Antibody Fv replacements against a protostome SAM domain

The target, from a SAM domain-containing protein of Protostomia: MHVAPAAARCAEPSQWSIEEVVQHISDTDTGLGAYLDLFRRHEIDGKAFLLLNSEMMMKYMGLKLGPVLKLCNIIEKLRARLK

The starting Fv: VH: EVQLVQSGPEVKKPGASIKVSCRASGYTFTLAVITWVRQAPGQGLEWMGWINPDTGVTNSAQKFQGRVTMTTDTSTSTAYMEVRSLRSDDTAVYYCARELFSASTLDLEEYWGQGTLVTVSS VL: DIVMTQSPLSLPVTLGQPASISCRSSRGLEDILGNVSLNWFQQRPGQSPRRLIHNVSIRDSGVPDRFSGSGSRTDFTLKISRVEAEDVGVYYCMQSSFTPYTFGQGTKVEIK

Co-folded model of the target and the binder:
Amino acid sequence: MHVAPAAARCAEPSQWSIEEVVQHISDTDTGLGAYLDLFRRHEIDGKAFLLLNSEMMMKYMGLKLGPVLKLCNIIEKLRARLK
Amino acid sequence: EVQLVQSGPEVKKPGASIKVSCRASGYTFTLAVITWVRQAPGQGLEWMGWINPDTGVTNSAQKFQGRVTMTTDTSTSTAYMEVRSLRSDDTAVYYCARELFSASTLDLEEYWGQGTLVTVSS
Amino acid sequence: DIVMTQSPLSLPVTLGQPASISCRSSRGLEDILGNVSLNWFQQRPGQSPRRLIHNVSIRDSGVPDRFSGSGSRTDFTLKISRVEAEDVGVYYCMQSSFTPYTFGQGTKVEIK
Repeated sequence: MHVAPAAARCAEPSQWSIEEVVQHISDTDTGLGAYLDLFRRHEIDGKAFLLLNSEMMMKYMGLKLGPVLKLCNIIEKLRARLK
Repeated sequence: EVQLVQSGPEVKKPGASIKVSCRASGYTFTLAVITWVRQAPGQGLEWMGWINPDTGVTNSAQKFQGRVTMTTDTSTSTAYMEVRSLRSDDTAVYYCARELFSASTLDLEEYWGQGTLVTVSS
Repeated sequence: DIVMTQSPLSLPVTLGQPASISCRSSRGLEDILGNVSLNWFQQRPGQSPRRLIHNVSIRDSGVPDRFSGSGSRTDFTLKISRVEAEDVGVYYCMQSSFTPYTFGQGTKVEIK
């Protein structure tokens, strides 16, 4: 169920819930929709999301290179916001 | 409690094959990768490969390609590693290890089996 | 294959004193996405290996804080701030940035 977006999604990505992470991925690239449940299954919240790297996503989560490159770009942009 | 229980020691002749089993319990088998590492007597560690039980995808050292097959059976939560055309320099303890990124602890969690001694002698 | 070279190969230590193990890779370990996957393992006599450190400097859960890792590019170090009797064993560095993953040859730590 999609709740109307709160303008108040936490400004600090490290504090995001699993669903806030999923929503950010979905908002950023609709082509990643097929992978959203994977983030739920692995319980990837904001702290975990910021720690993911290409090896983790390909090896542990089973993602292919294309989606991994897109996700790494999203993560790097989020990391840049923390500086 | 996480456990990885490996099959018992074996003695084989050159040219034979061996299939080592690694039965996992205490976690969701498909959420973690199984890695195989071997150690020849008195020697260091050598990475052989890993398998993702969810996807069946494997990655292995080129030196083992053609001789080593890694598989899993998710219905029994068991990983297998088969070495064909055994040579005397395949004598080693073979370890399975589970690697999981735990979002709850924000850490990579690793657990090793007890090892399986495979002796190849003529 | 990336060669991992450890120094020293044998390290006699005195209880309570610091110890340091060096690991050098034959090439830089930064992958195309900027990640460095350098790990340290401990193998106590008669036991399976245990990972101590991943991603250069991150301690695995349950590893005492007397263990620390550092380094960059090709040069990495594992330090034990105060050696305890239980620290006897062989220590290996391992890179997992590029396939095949490769271990150093090991450093045997003994109490003298």

The site is mostly helical. VH initially meets the target from Arg41 to Ala48 and at Met56, Lys59 and Tyr60, while VL meets Asn53, Ser54, Glu55 and Cys72. Antibody residues carry a VH or VL label and are numbered sequentially along each chain; unlabelled residues are the target's. All structures and binding outcomes here are computed, and none is measured. Each candidate is built on and compared with the template, the best design so far.

Candidate 1. VH p.Asp54Tyr + p.Leu100Glu replaces a CDR-H2 aspartate that salt-bridges Arg41 and a CDR-H3 leucine with no steady contact. The predicted verdict is improved binding, and this becomes the template. VH Tyr54 lies against Leu38 and Arg41, VH Thr30 gains a hydrogen bond to Arg41, and VH Glu100 only grazes Tyr60. Aromatic packing may outweigh an exposed salt bridge, though neither replacement is tested alone.

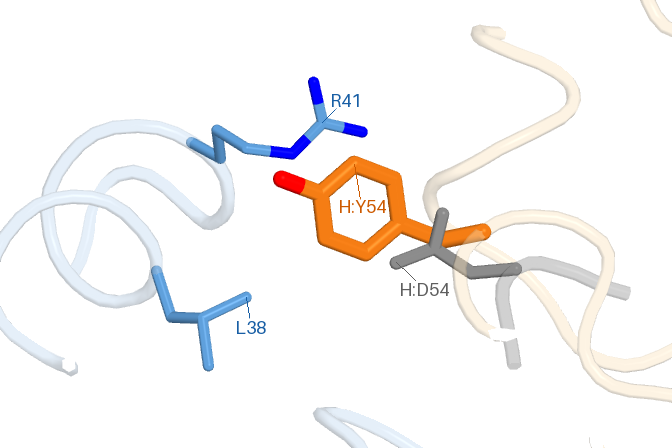
VH p.Asp54Tyr beside Leu38 and Arg41, with the old side chain gray, the new one orange and target residues blue. Each close-up shows one of several predicted models, with close polar atoms joined by dashes; only those that persist from model to model count as bonds in the text.

Candidate 2. VH p.Thr30Gln + p.Leu106Val changes the CDR-H1 threonine bonded to Arg41 and the CDR-H3 leucine resting on Lys47, Ala48 and Leu51. Predicted binding is severely impaired, and the template stays. No reliable pose emerges, so there are no new contacts to explain the loss.

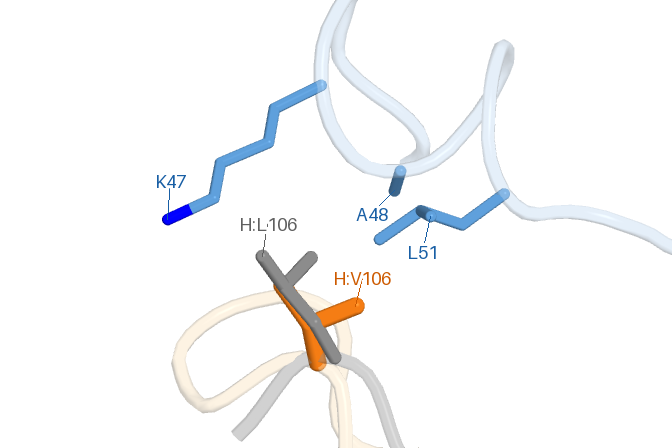
VH p.Leu106Val with Lys47, Ala48 and Leu51.

Candidate 3. VL p.Asn35Asp alters a CDR-L1 residue that hydrogen-bonds to Ser54. This variant is predicted to bind more avidly than the template and succeeds it. VL Asp35 packs against Asn53 and forms a salt bridge with Arg79. Since the side chain hardly changes size, the new charge pair is the likely reason.

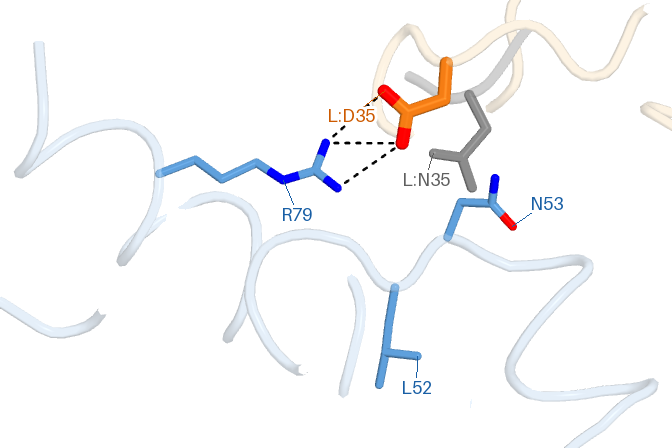
VL p.Asn35Asp with Leu52, Asn53 and Arg79, the old binder laid onto the new pose.

Candidate 4. VH p.Thr55Ser + p.Leu106Met changes a CDR-H2 threonine lying on Gly62 and the leucine covering Lys47, Ala48 and Leu51. The modelled interface becomes weaker, so both are dropped. VH Met106 keeps the same partners, but VH Ser55 scarcely reaches Gly62, and VL Tyr101 loses Glu55. Looser packing at either position could be responsible.

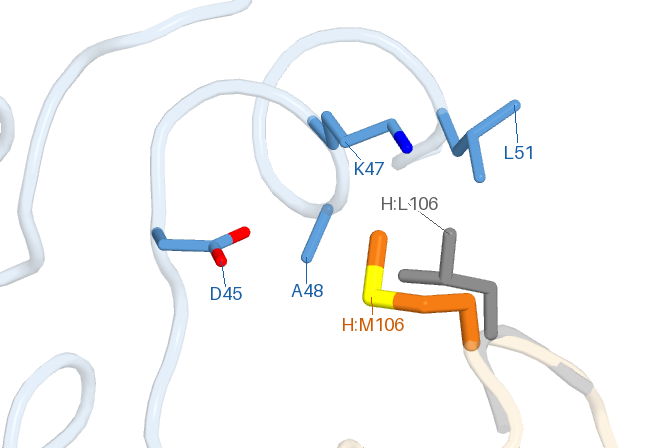
VH p.Leu106Met with Asp45, Lys47, Ala48 and Leu51.

Candidate 5. VH p.Thr55Leu + p.Glu99Tyr replaces the threonine on Gly62 and the CDR-H3 glutamate that salt-bridges Lys59 and hydrogen-bonds to Tyr60. The Fv is predicted to bind far more loosely, and the template stands. VH Tyr99 still touches both partners but offers no charge. VH Leu55 moves to Tyr35, while VH Trp50 and VH Asn52 slip off Lys59. Disruption around that lysine plausibly explains the loss.

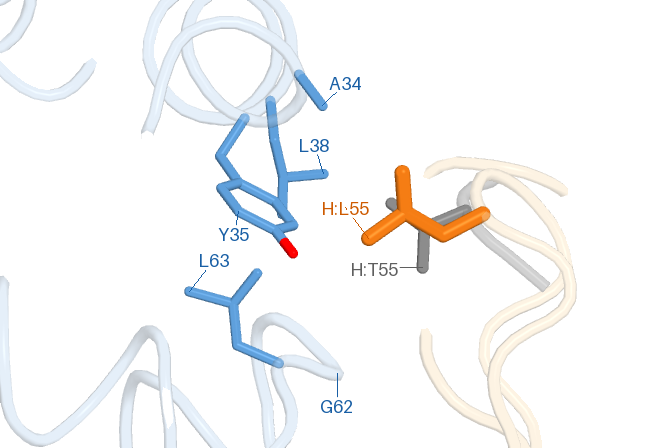
VH p.Thr55Leu with Ala34, Tyr35, Leu38, Gly62 and Leu63, the old binder laid onto the new pose.

Candidate 6. VH p.Tyr54Thr + p.Leu108Ala shrinks the tyrosine on Leu38 and Arg41 and the CDR-H3 leucine on Tyr60. The computed verdict is much worse binding, and neither is kept. VH Thr54 only brushes Arg41, VH Ala108 has no steady partner, and VH Thr30 and VH Leu31 also lose Arg41. Both smaller side chains probably leave gaps.

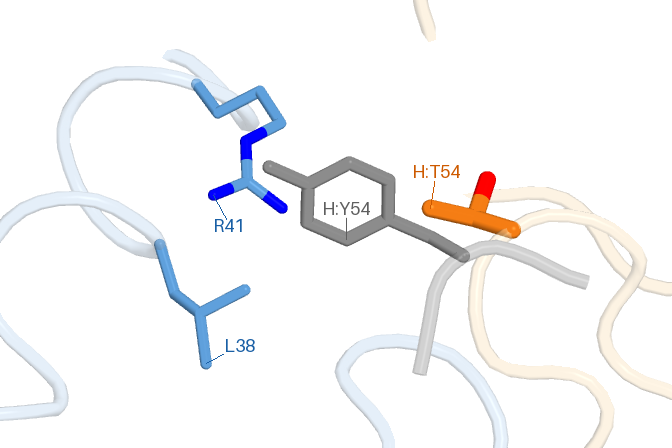
VH p.Tyr54Thr with Leu38 and Arg41.

Candidate 7. VH p.Ser102Lys + VL p.Asp31Gln changes a CDR-H3 serine with no steady contact and a CDR-L1 aspartate bonded to Ser54. Predicted binding is improved, making this the template. VL Gln31 keeps the Ser54 bond, packs against Asn53 and bonds to the Glu55 backbone, which its longer, hydrogen-donating amide may allow. VH Lys102 has no steady partner, but neighbouring VH Phe101 and VH Ala103 gain Leu52 and Ile44 respectively, so either replacement could contribute.

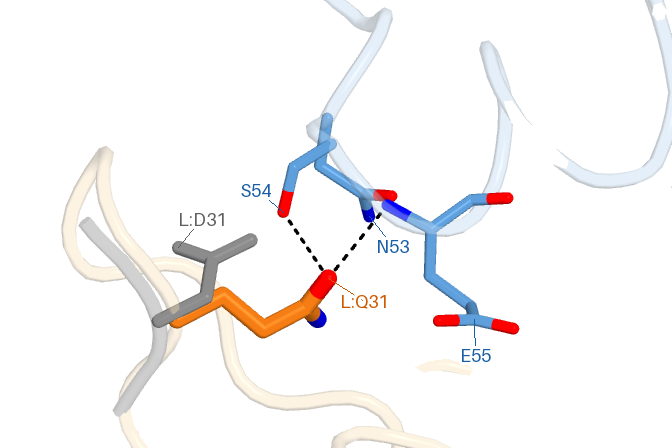
VL p.Asp31Gln with Asn53, Ser54 and Glu55.

Candidate 8. VH p.Leu108Tyr + VL p.Leu33His replaces the leucine on Tyr60 and a CDR-L1 leucine spanning Cys72, Ile75, Glu76 and Arg79. The variant is expected to bind less avidly than the template and is set aside. VH Tyr108 stays on Tyr60, but VL His33 keeps only Glu76, now hydrogen-bonded. VH Phe101 loses Ile44, Ala48 and Leu52. The polar gain seems not to repay the lost nonpolar packing.

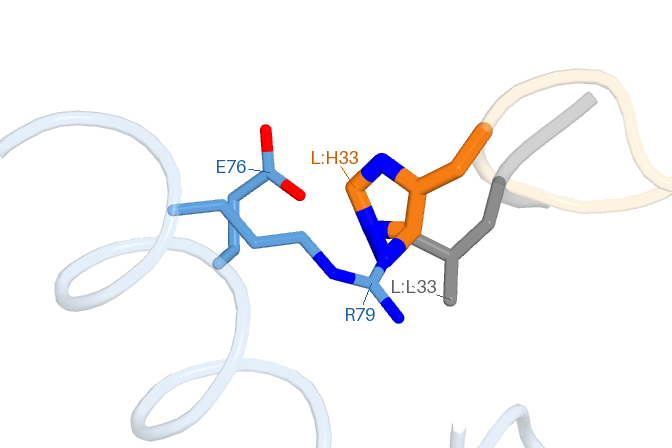
VL p.Leu33His with Glu76 and Arg79, the old binder laid onto the new pose.

Candidate 9. VH p.Thr55Leu returns alone, replacing the threonine on Gly62. The modelled interface is neither stronger nor weaker, so the template remains. VH Leu55 rests on Gly62 as threonine does. This tolerance points to VH Tyr99 as the likelier cause of the loss in candidate 5, although the template has since changed.

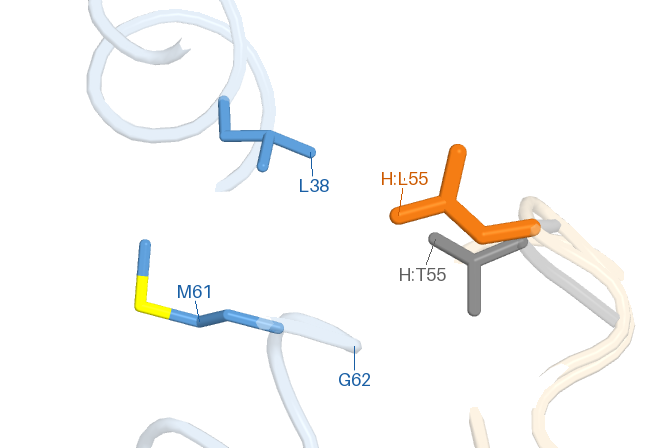
VH p.Thr55Leu with Leu38, Met61 and Gly62.

Candidate 10. VH p.Thr55Tyr + p.Ala103Asn enlarges the threonine on Gly62 and the CDR-H3 alanine against Glu43 and Ile44. The Fv is predicted to bind more loosely, and the pair is discarded. VH Tyr55 packs against Leu38, Met61 and Gly62 and bonds to His42 and the Met61 backbone. VH Asn103 bonds to the His42 and Glu43 backbone but leaves Ile44. These additions may cost more than they return, since VH Thr30 and VH Leu31 lose contacts with Arg41.

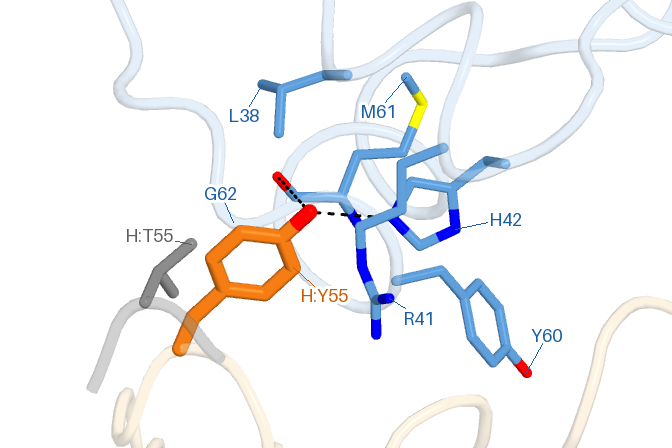
VH p.Thr55Tyr with Leu38, Arg41, His42, Tyr60, Met61 and Gly62.

Candidate 11. VH p.Glu99Tyr + p.Ala103Lys changes the glutamate paired with Lys59 and the alanine on Glu43 and Ile44. The predicted verdict is far worse binding, leaving the template in place. The pose shifts, with VH Lys103 salt-bridging Glu43 and VH Tyr99 touching only Tyr60. The new charge pair apparently cannot substitute for the one at Lys59, though bulk at either position may also matter.

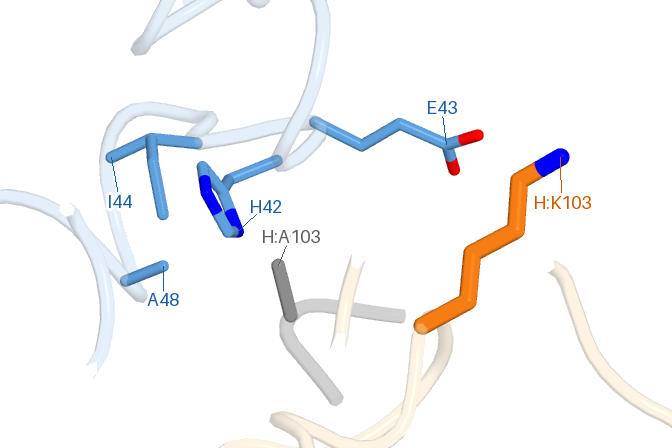
VH p.Ala103Lys with His42, Glu43, Ile44 and Ala48.

Candidate 12. VH p.Leu31Trp replaces a CDR-H1 leucine lying against Arg41. Computed binding is impaired, and the leucine stays. VH Trp31 touches both Arg41 and His42, but VH Phe101 loses Leu52 and VL Tyr101 loses its packing on Glu55. The large ring may unsettle the fit elsewhere.

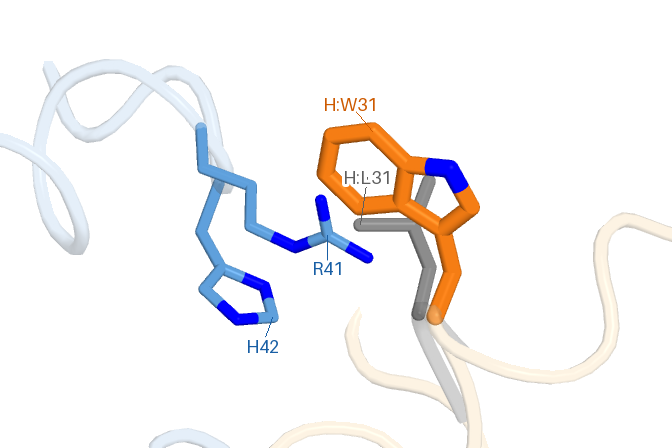
VH p.Leu31Trp with Arg41 and His42.

Candidate 13. VH p.Thr55Asp + VL p.Gln31Met changes the threonine on Gly62 and the glutamine engaging Asn53, Ser54 and Glu55. This variant is predicted to bind less avidly than the template and is not retained. VH Asp55 hardly meets Gly62, while VL Met31 keeps Asn53 but loses both hydrogen bonds. Either loss could account for the decline.

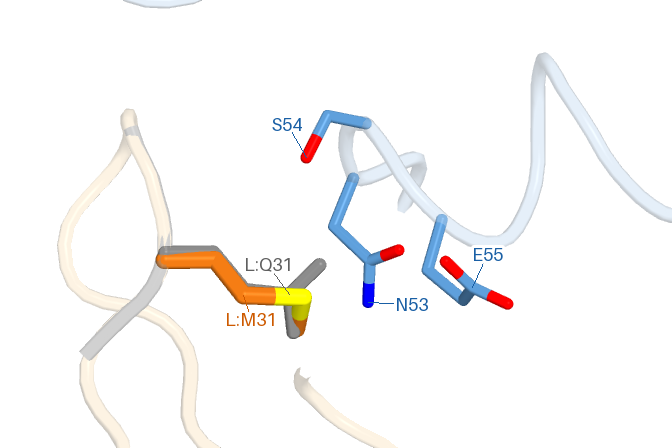
VL p.Gln31Met with Asn53, Ser54 and Glu55.

Candidate 14. VL p.Leu33Met replaces the leucine across Cys72, Ile75, Glu76 and Arg79. The modelled interface stays about as strong, and the template is unchanged. VL Met33 keeps those partners and adds Asn53. This helical surface seems to accept either aliphatic side chain.

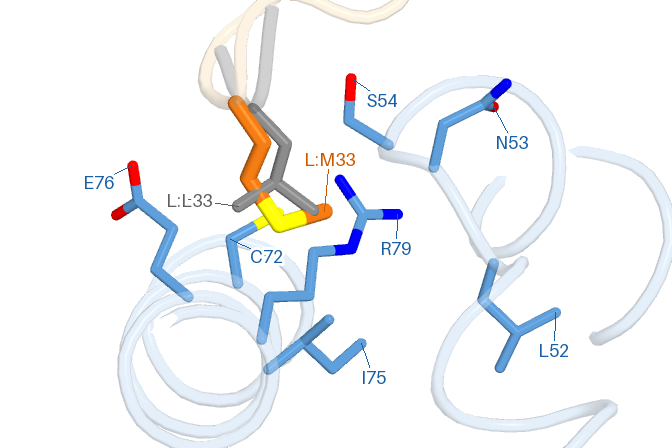
VL p.Leu33Met with Leu52, Asn53, Ser54, Cys72, Ile75, Glu76 and Arg79.

Candidate 15. VH p.Leu106Gly + VL p.Gln31Asp removes the side chain on Lys47, Ala48 and Leu51 and reverts the glutamine at Asn53, Ser54 and Glu55. The Fv is expected to bind much more loosely, so neither carries forward. VH Gly106 only skims Leu51, and VL Asp31 keeps just the Ser54 bond. Glycine probably uncovers the patch and loosens CDR-H3, though the reversion may contribute.

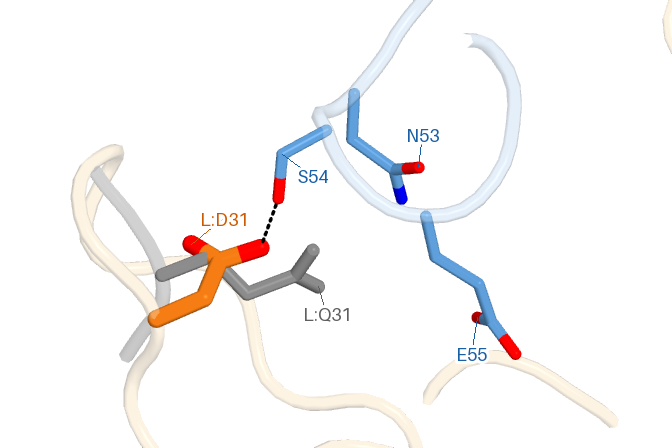
VL p.Gln31Asp with Asn53, Ser54 and Glu55.

Candidate 16. VH p.Leu31Asp + VL p.Asp35Asn changes the leucine on Arg41 and the aspartate touching Asn53 and paired with Arg79. The computed verdict is much worse binding, and the template holds. VH Asp31 salt-bridges Arg41, while VL Asn35 keeps Asn53 but loses Arg79. Candidate 3 suggests that the reversion is costly, and Arg41 may also prefer packing to a charged partner.

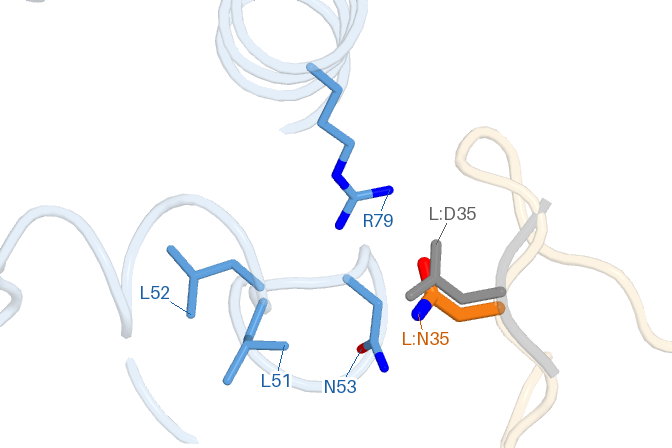
VL p.Asp35Asn with Leu51, Leu52, Asn53 and Arg79.

Candidate 17. VH p.Glu99Asp + VL p.Gln31Asp shortens the glutamate paired with Lys59 and the glutamine at Asn53, Ser54 and Glu55. Predicted binding is preserved, and the template is kept. VH Asp99 retains the salt bridge and bonds to Tyr60, while VL Asp31 makes only faint contact with Asn53 and Ser54. Either the effects cancel or the glutamine matters little, which would make VH Gly106 the main suspect in candidate 15.

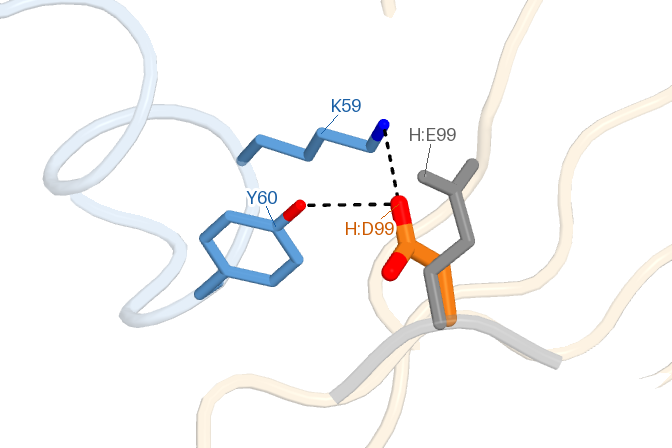
VH p.Glu99Asp with Lys59 and Tyr60.

The best design is candidate 7, carrying VH p.Asp54Tyr + p.Leu100Glu + p.Ser102Lys and VL p.Asp31Gln + p.Asn35Asp. It is predicted to bind far better than the start, with a confidently modelled interface.

Its sequence: VH: EVQLVQSGPEVKKPGASIKVSCRASGYTFTLAVITWVRQAPGQGLEWMGWINPYTGVTNSAQKFQGRVTMTTDTSTSTAYMEVRSLRSDDTAVYYCAREEFKASTLDLEEYWGQGTLVTVSS VL: DIVMTQSPLSLPVTLGQPASISCRSSRGLEQILGDVSLNWFQQRPGQSPRRLIHNVSIRDSGVPDRFSGSGSRTDFTLKISRVEAEDVGVYYCMQSSFTPYTFGQGTKVEIK

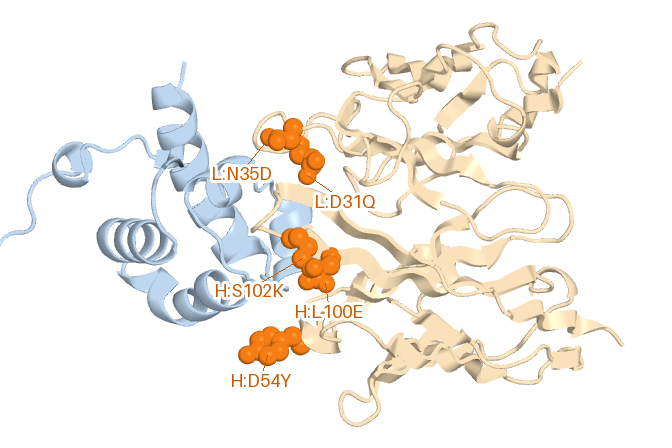
The final complex, target pale blue and binder pale orange, with side chains that differ from the start as orange spheres.

The predictions favor acids facing Arg79 and Lys59: aspartate at VL 35, the only gain traced to a single replacement, and glutamate or possibly aspartate at VH 99. At Arg41 they favor packing by VH Tyr54 and VH Leu31, with hydrogen bonds from VH Thr30.

Nonpolar side chains carry much of the remaining modelled interface. VH Phe101, never varied, covers Ile44, Ala48, Leu52, Met56 and Tyr60. Leucine is favored at VH 106 and VH 108, leucine or methionine at VL 33, threonine or leucine at VH 55, and alanine at VH 103. Glutamine at VL 31 suits Asn53 to Glu55, but its own contribution is uncertain.

The predictions argue against tryptophan at VH 31 and, on evidence from paired replacements, against tyrosine at VH 99 or shrinking VH 54, VH 106 or VH 108. They also disfavor new polar contacts that come at the expense of existing packing or the salt bridges to Lys59 and Arg79.